The target was a plasmid stabilization protein from Methanomicrobiales.

Target sequence: MTYSIGFSKAGDRDISKLPADVTIRIIKALEKILDDPFVHIQKMKGDHAPPQYKIRVGEYRVILILDKSDNTLLVDGAGHRSTIYKRYGKG

Starting nanobody, numbered sequentially along the chain: DVQLVESGGGLVQAGGSLRLSCAASGFAISDYSMYWGRQAPGKGREWVSGIWYINGYTAYASSVKGRFTISRDNAKNTLYLQMNNLKPEDTALYYCVKGNNGFHIGAGGVSAGDYWGQGTQVTVSS

Here is the predicted structure of the unmutated complex.
């Protein structure tokens, strides 16, 4: 089974605003998800539809939404841990 | 009309290097995420590398990371793939790919609606 990773419009915008070093680390973490998704991905708490996952990169978080219809993990948001969860509930 | 013309392929010995080029027309490559994909004989298409239109950040398949470098020259409207330390398993038809909107990383290469060039053959002898 193979997943791909895509970026929503909000995800593109969020990531483009982060410090350059954080963005590079996020891209590297996303590359690793393709090789071994169990290494860096956590399912967020609650019964979300569609399912929501997160990746930790230092003080930053990347929010992924699983689209099971085409096996896409969609980057829907990224930001500092202190602010990002306002969009996704407390996770 | 959108056109992508790949060049720079050829026959090379294992351990060698090639630089692929993709001349784009009908759009500005700075406005779209761009990718290299490949298809080896008897295999499906494989995503190789991508460059994100917003910030120019790059991503690579694990099989090529550290050996291949994607880059672009917006003034020449041209995408490049520098391939170093080539291996026989890199033998494939290499495609330049115009993304539609979002950045994508992963197998199968790209989302529906992407535009693919006709490809340039790379053959790596052992």

All structures and effects on binding described here were computed, and none was measured.

## Mutant 1: I54V+F103V

In the starting nanobody, the first baseline, I54 in CDR2 lay against target D12 and S16. F103 in CDR3 rested on target F7, and their backbones shared a hydrogen bond. Changing both to valine was predicted to weaken binding. No reliable binding mode emerged. The smaller side chains may have covered too little surface, though neither change was tested alone.

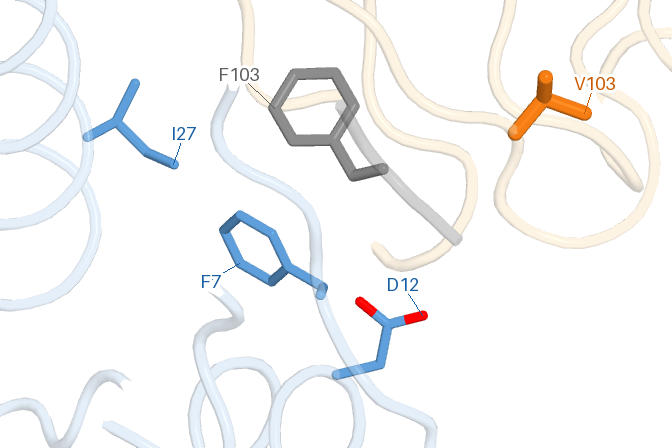
F103V, overlaid on the baseline pose near target F7, D12 and I27, with the old side chain gray, the new one orange and target residues blue. Dashes in these pictures mark polar contacts in a single prediction; the text counts only contacts that most of the models share.

## Mutant 2: A59V+G102H+F103Y

Binder A59 in CDR2 sat against target E31. In CDR3, G102 grazed target F7 and D12, while F103 contacted F7. This mutant underperformed in silico and could not be placed with confidence. Every change added bulk, so crowding at any of the three sites was plausible.

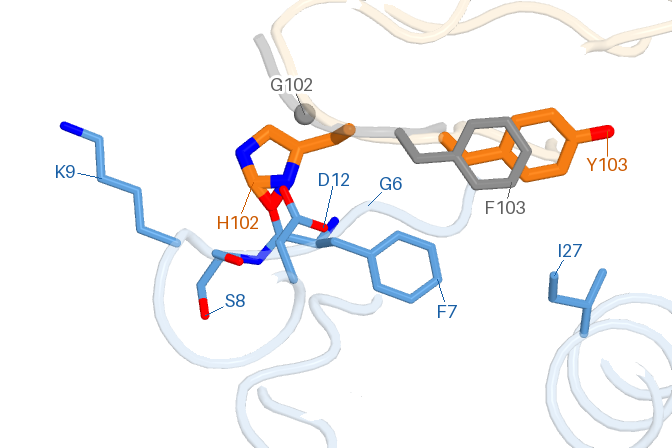
F103Y and G102H beside target G6, F7, S8, K9 and D12.

## Mutant 3: Y53R+F103L

Binder Y53 in CDR2 only brushed target D12, and F103 lay on target F7. The pair of changes was predicted to diminish binding. The complex was too uncertain to show whether arginine reached the aspartate or leucine could stand in for the ring.

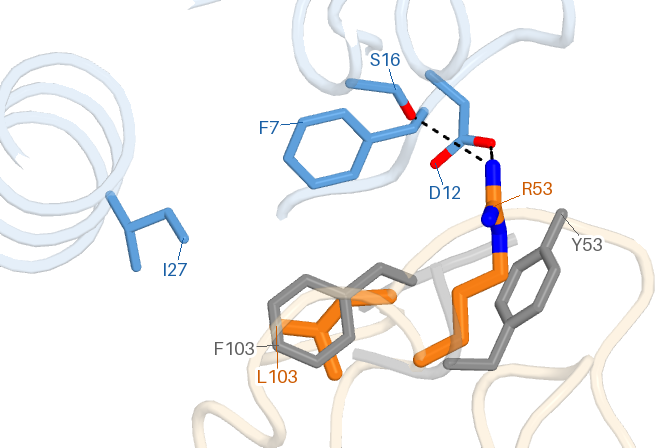
F103L and Y53R with target F7, D12, S16 and I27.

## Mutant 4: N55R

Binder N55 in CDR2 made marginal contact with target I15 and S16. Arginine was predicted to strengthen binding, and this mutant replaced the starting design as the baseline.

R55 lay against target S16 and hydrogen-bonded to the backbone of S16 and L18. Its length and guanidinium donors probably let it reach carbonyls where the target helix gave way to a loop. Nearby, the hydrogen bond to target D12 passed from binder W52 to Y53.

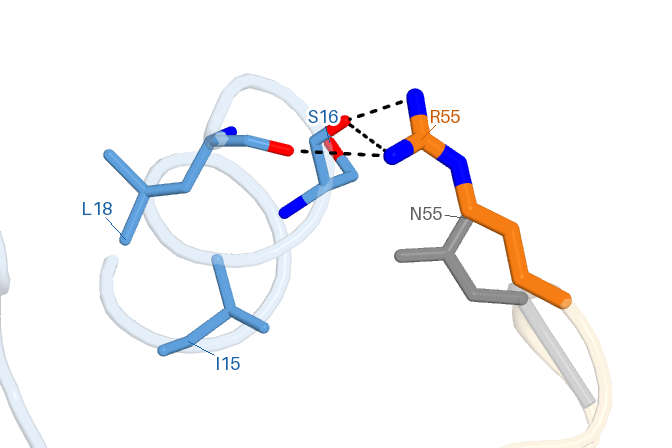
N55R beside target I15, S16 and L18.

## Mutant 5: A107P+V110L

In CDR3, A107 skimmed target T2, Y3 and S4, while V110 had no lasting contact. The mutant outperformed the baseline in silico, and both changes were kept. P107 settled against target T2 and S4, whereas L110 stayed off the interface. The proline ring may have added packing and stiffened the loop, but its effect was not separated from the leucine's.

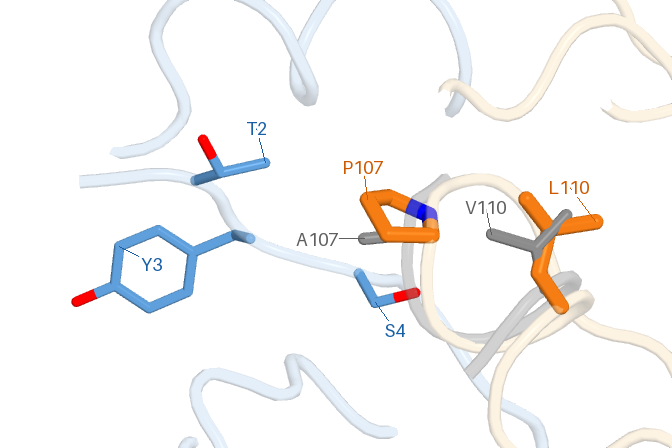
A107P and V110L, shown with target T2, Y3 and S4.

## Mutant 6: R55L+G106L

Binder R55 bonded to the backbone of target S16 and L18, and G106 in CDR3 lightly touched target S4 and L34. The two leucines were predicted to be strongly deleterious, and no dependable complex was found. A leucine side chain cannot donate arginine's hydrogen bonds, and replacing the glycine may also have crowded or strained CDR3.

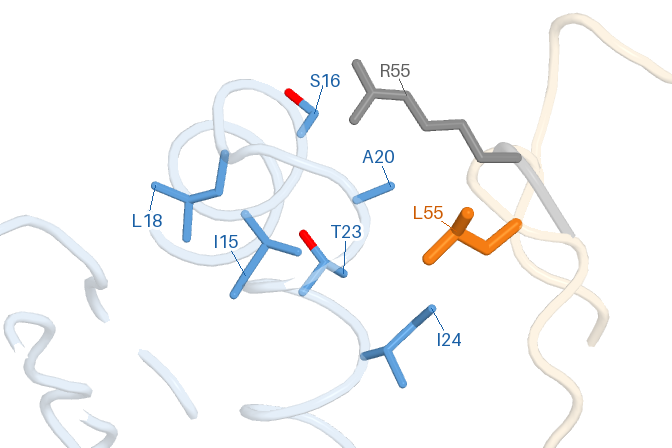
R55L near target I15, S16, L18 and A20.

## Mutant 7: Y57F+I105Y

Binder Y57 in CDR2 lay along a target helix at A20, T23, I24 and I27. I105 in CDR3 nestled against target L30, E31 and L34, with its backbone hydrogen-bonded to target S4 and I5. The changes were predicted to weaken binding greatly, leaving the arrangement unresolved. Tyrosine may have been too large and polar for the isoleucine's site, although the hydroxyl lost from Y57 could also have mattered.

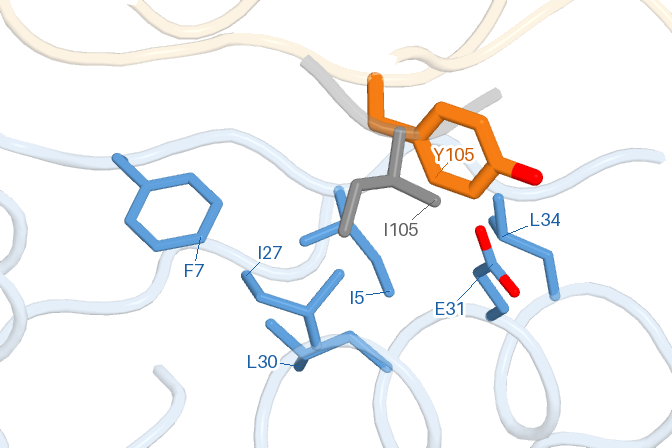
I105Y among target I5, F7, I27, L30, E31 and L34.

## Mutant 8: Y53R

In this baseline, binder Y53 hydrogen-bonded to target D12. Arginine alone was predicted to diminish binding sharply. No credible pose remained to explain the loss, but a nearby aspartate was evidently not enough to make this position suit a long, positive side chain.

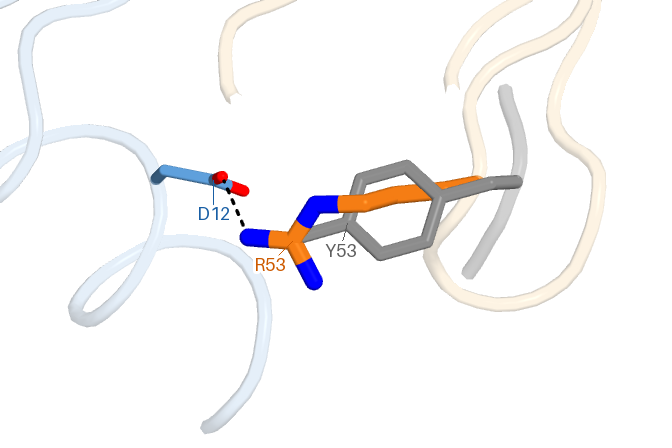
Y53R next to target D12.

## Mutant 9: R55N

This change restored asparagine where binder R55 bonded to the backbone of target S16 and L18. It underperformed in silico. N55 merely grazed S16, and new packing of binder H104 against target G6 did not compensate. The reversal supported the inference that arginine's reach mattered.

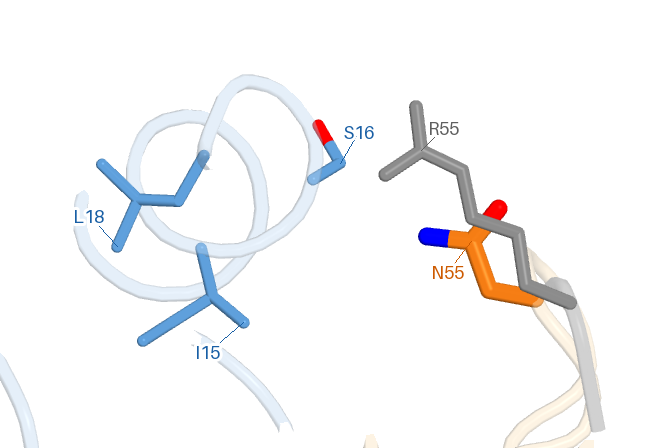
R55N with target I15, S16 and L18.

## Mutant 10: Y53T+R55F

Both CDR2 residues made hydrogen bonds, Y53 to target D12 and R55 to the target backbone at S16 and L18. The mutant fell far short of the baseline in silico and had no well-defined pose. Phenylalanine offers no side-chain donor, which was one likely cost. The threonine's share was unknown.

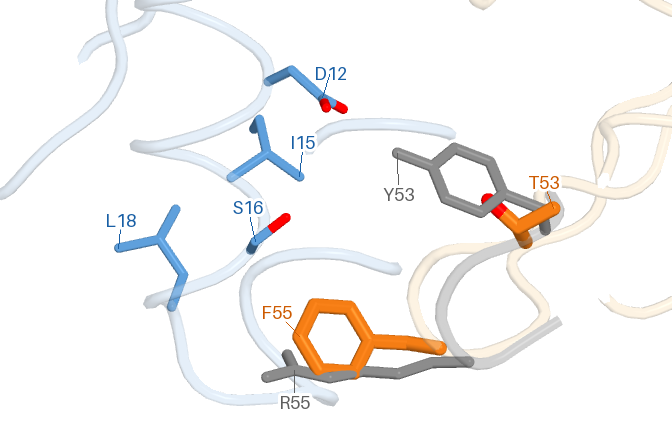
R55F and Y53T, overlaid on the baseline pose near target D12, I15, S16 and L18.

## Mutant 11: G113R+D114N

Neither G113 nor D114, late in CDR3, touched the target consistently. Changing them was predicted to boost binding, and the mutant became the baseline. The new residues made no steady contact either, so contacts did not explain the gain. A more positive charge or altered loop shape may have contributed.

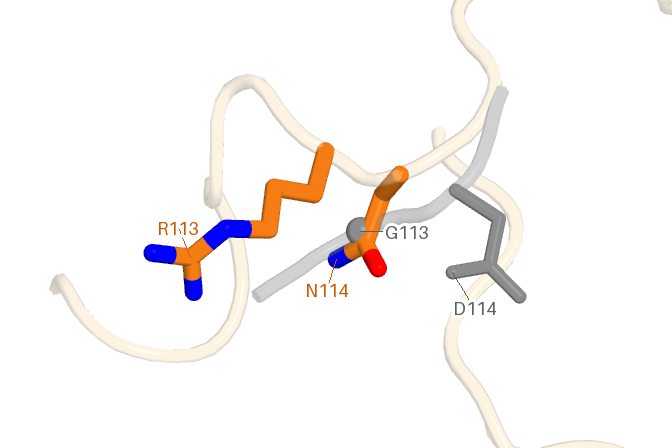
G113R and D114N, with the previous binder overlaid on the new pose and no target residue close enough to draw.

## Mutant 12: W52L+F103I

Binder W52 in CDR2 covered target F7, I15 and I27. F103 still lay on F7, though by now without its backbone hydrogen bond. The pair was predicted to be roughly neutral and was not kept.

L52 retained only a glancing contact with target I27. However, I103 both packed against F7 and restored the backbone bond, and binder Y53 gained packing on target D12. These gains may have offset the loss of the tryptophan's broad surface.

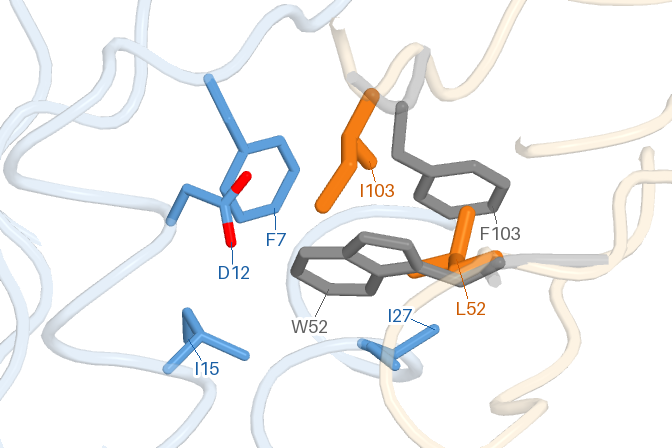
F103I and W52L with target F7, D12, I15 and I27.

## Mutant 13: A59V+G106H

Binder A59 rested on target E31, and G106 brushed target S4 and L34. Enlarging both was predicted to be highly deleterious, with no trustworthy placement on the target. Bulkier residues at each position had also featured in earlier losses, suggesting limited room, but always alongside other changes.

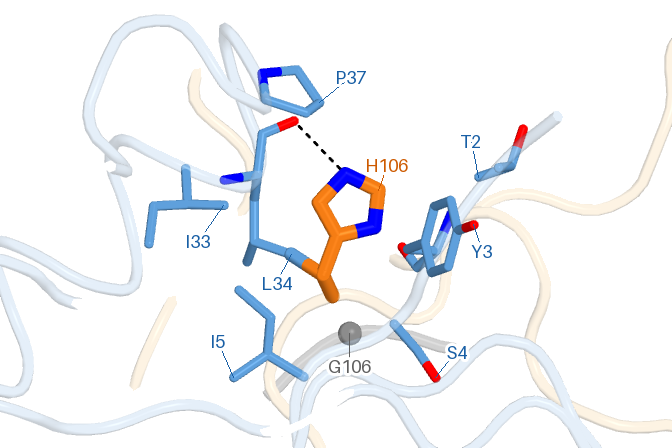
G106H near target Y3, S4, I5, I33 and L34.

## Mutant 14: Y53F+R55E

Binder Y53 hydrogen-bonded to target D12, and R55 to the backbone of target S16 and L18. This combination was predicted to weaken binding severely, and its geometry was uncertain. Glutamate was probably a poor partner for backbone carbonyls. Phenylalanine lacked the tyrosine hydroxyl, but that cost could not be judged separately.

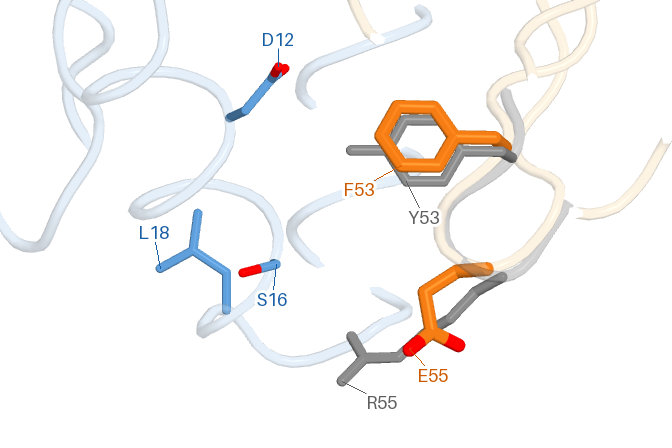
R55E and Y53F beside target D12, S16 and L18.

## Mutant 15: R55L+T58D

In CDR2, R55 engaged the target backbone at S16 and L18, while T58 skimmed target I27 and E31. The mutant underperformed by a wide margin in silico and gave no convincing complex. Besides losing arginine's donors, it may have suffered repulsion between the new aspartate and target E31.

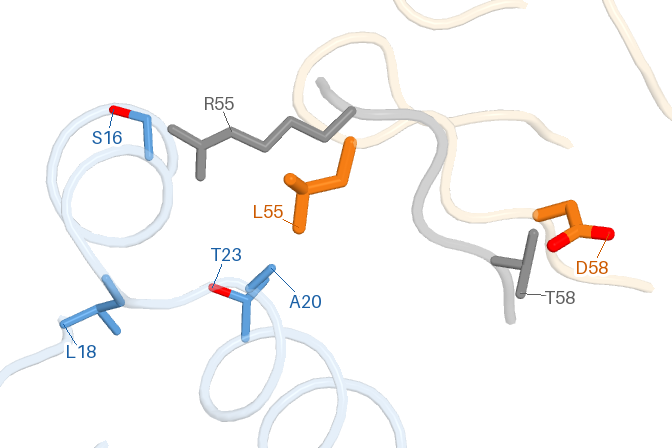
R55L and T58D, shown with target S16, L18, A20 and T23.

## Mutant 16: Y53I+H104V+A112P

Binder Y53 hydrogen-bonded to target D12. In CDR3, H104 lightly touched target S4, I5 and G6, and A112 had no lasting contact. Together the changes were predicted to be beneficial, and all were kept.

Neither I53 nor P112 contacted the target steadily, and V104 only grazed target S4 and I5. Binder W52 lost its packing on target I27, while target S4 lost its hydrogen bond with binder I105 and its packing with P107. The contacts therefore did not explain the gain, which may have come from loop conformation. The bond from Y53 to D12 appeared dispensable, at least in this combination.

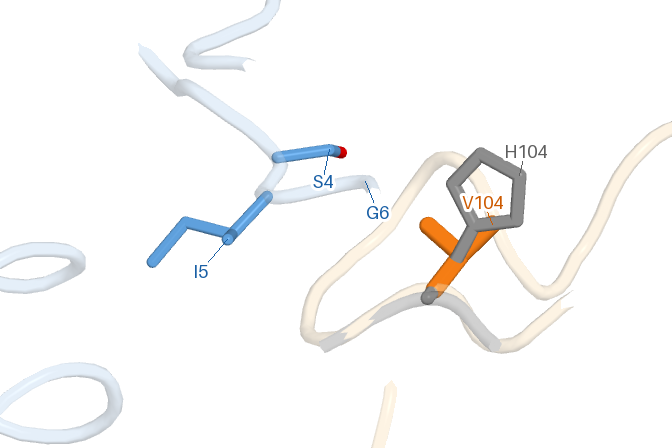
H104V beside target S4, I5 and G6.

## The resulting design

Mutant 16 was the best overall and far outperformed the starting nanobody in silico, with a moderately confident predicted interface. It carried Y53I+N55R+H104V+A107P+V110L+A112P+G113R+D114N.

Final sequence: DVQLVESGGGLVQAGGSLRLSCAASGFAISDYSMYWGRQAPGKGREWVSGIWIIRGYTAYASSVKGRFTISRDNAKNTLYLQMNNLKPEDTALYYCVKGNNGFVIGPGGLSPRNYWGQGTQVTVSS

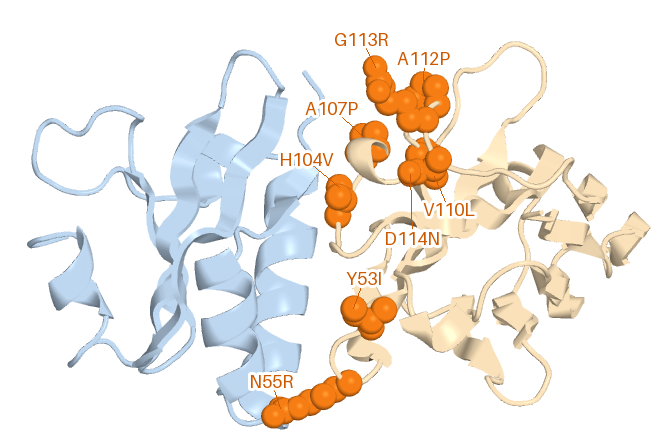
The whole final complex, with the target pale blue, the binder pale orange and side chains that differ from the start as orange spheres.

## What the predictions favored

The clearest preference was for arginine at binder position 55, donating hydrogen bonds to the backbone of target S16 and L18. Single changes in both directions supported it.

The modelled hydrophobic core placed binder W52 on target F7 and I15, Y57 along the target helix from A20 to I27, and F103 on target F7. Aromatic rings suited these sites, although leucine at 52 with isoleucine at 103 was tolerated. Position 105 appeared to suit a branched aliphatic residue, touching target F7, L30 and L34 while its backbone paired with target I5. Binder P107 and G108 extended the contact to target T2 and S4.

Target E31 was held by the binder's small A59, the Y60 backbone and a salt bridge from K65. Framework W47 and S62 met target L34 and D35.

The predictions argued directly against arginine at binder position 53, where isoleucine was acceptable in combination. With less certainty, because the changes came in groups, they disfavored hydrophobic or acidic residues at 55, aspartate at 58, tyrosine at 105 and added bulk at 59, 102 or 106.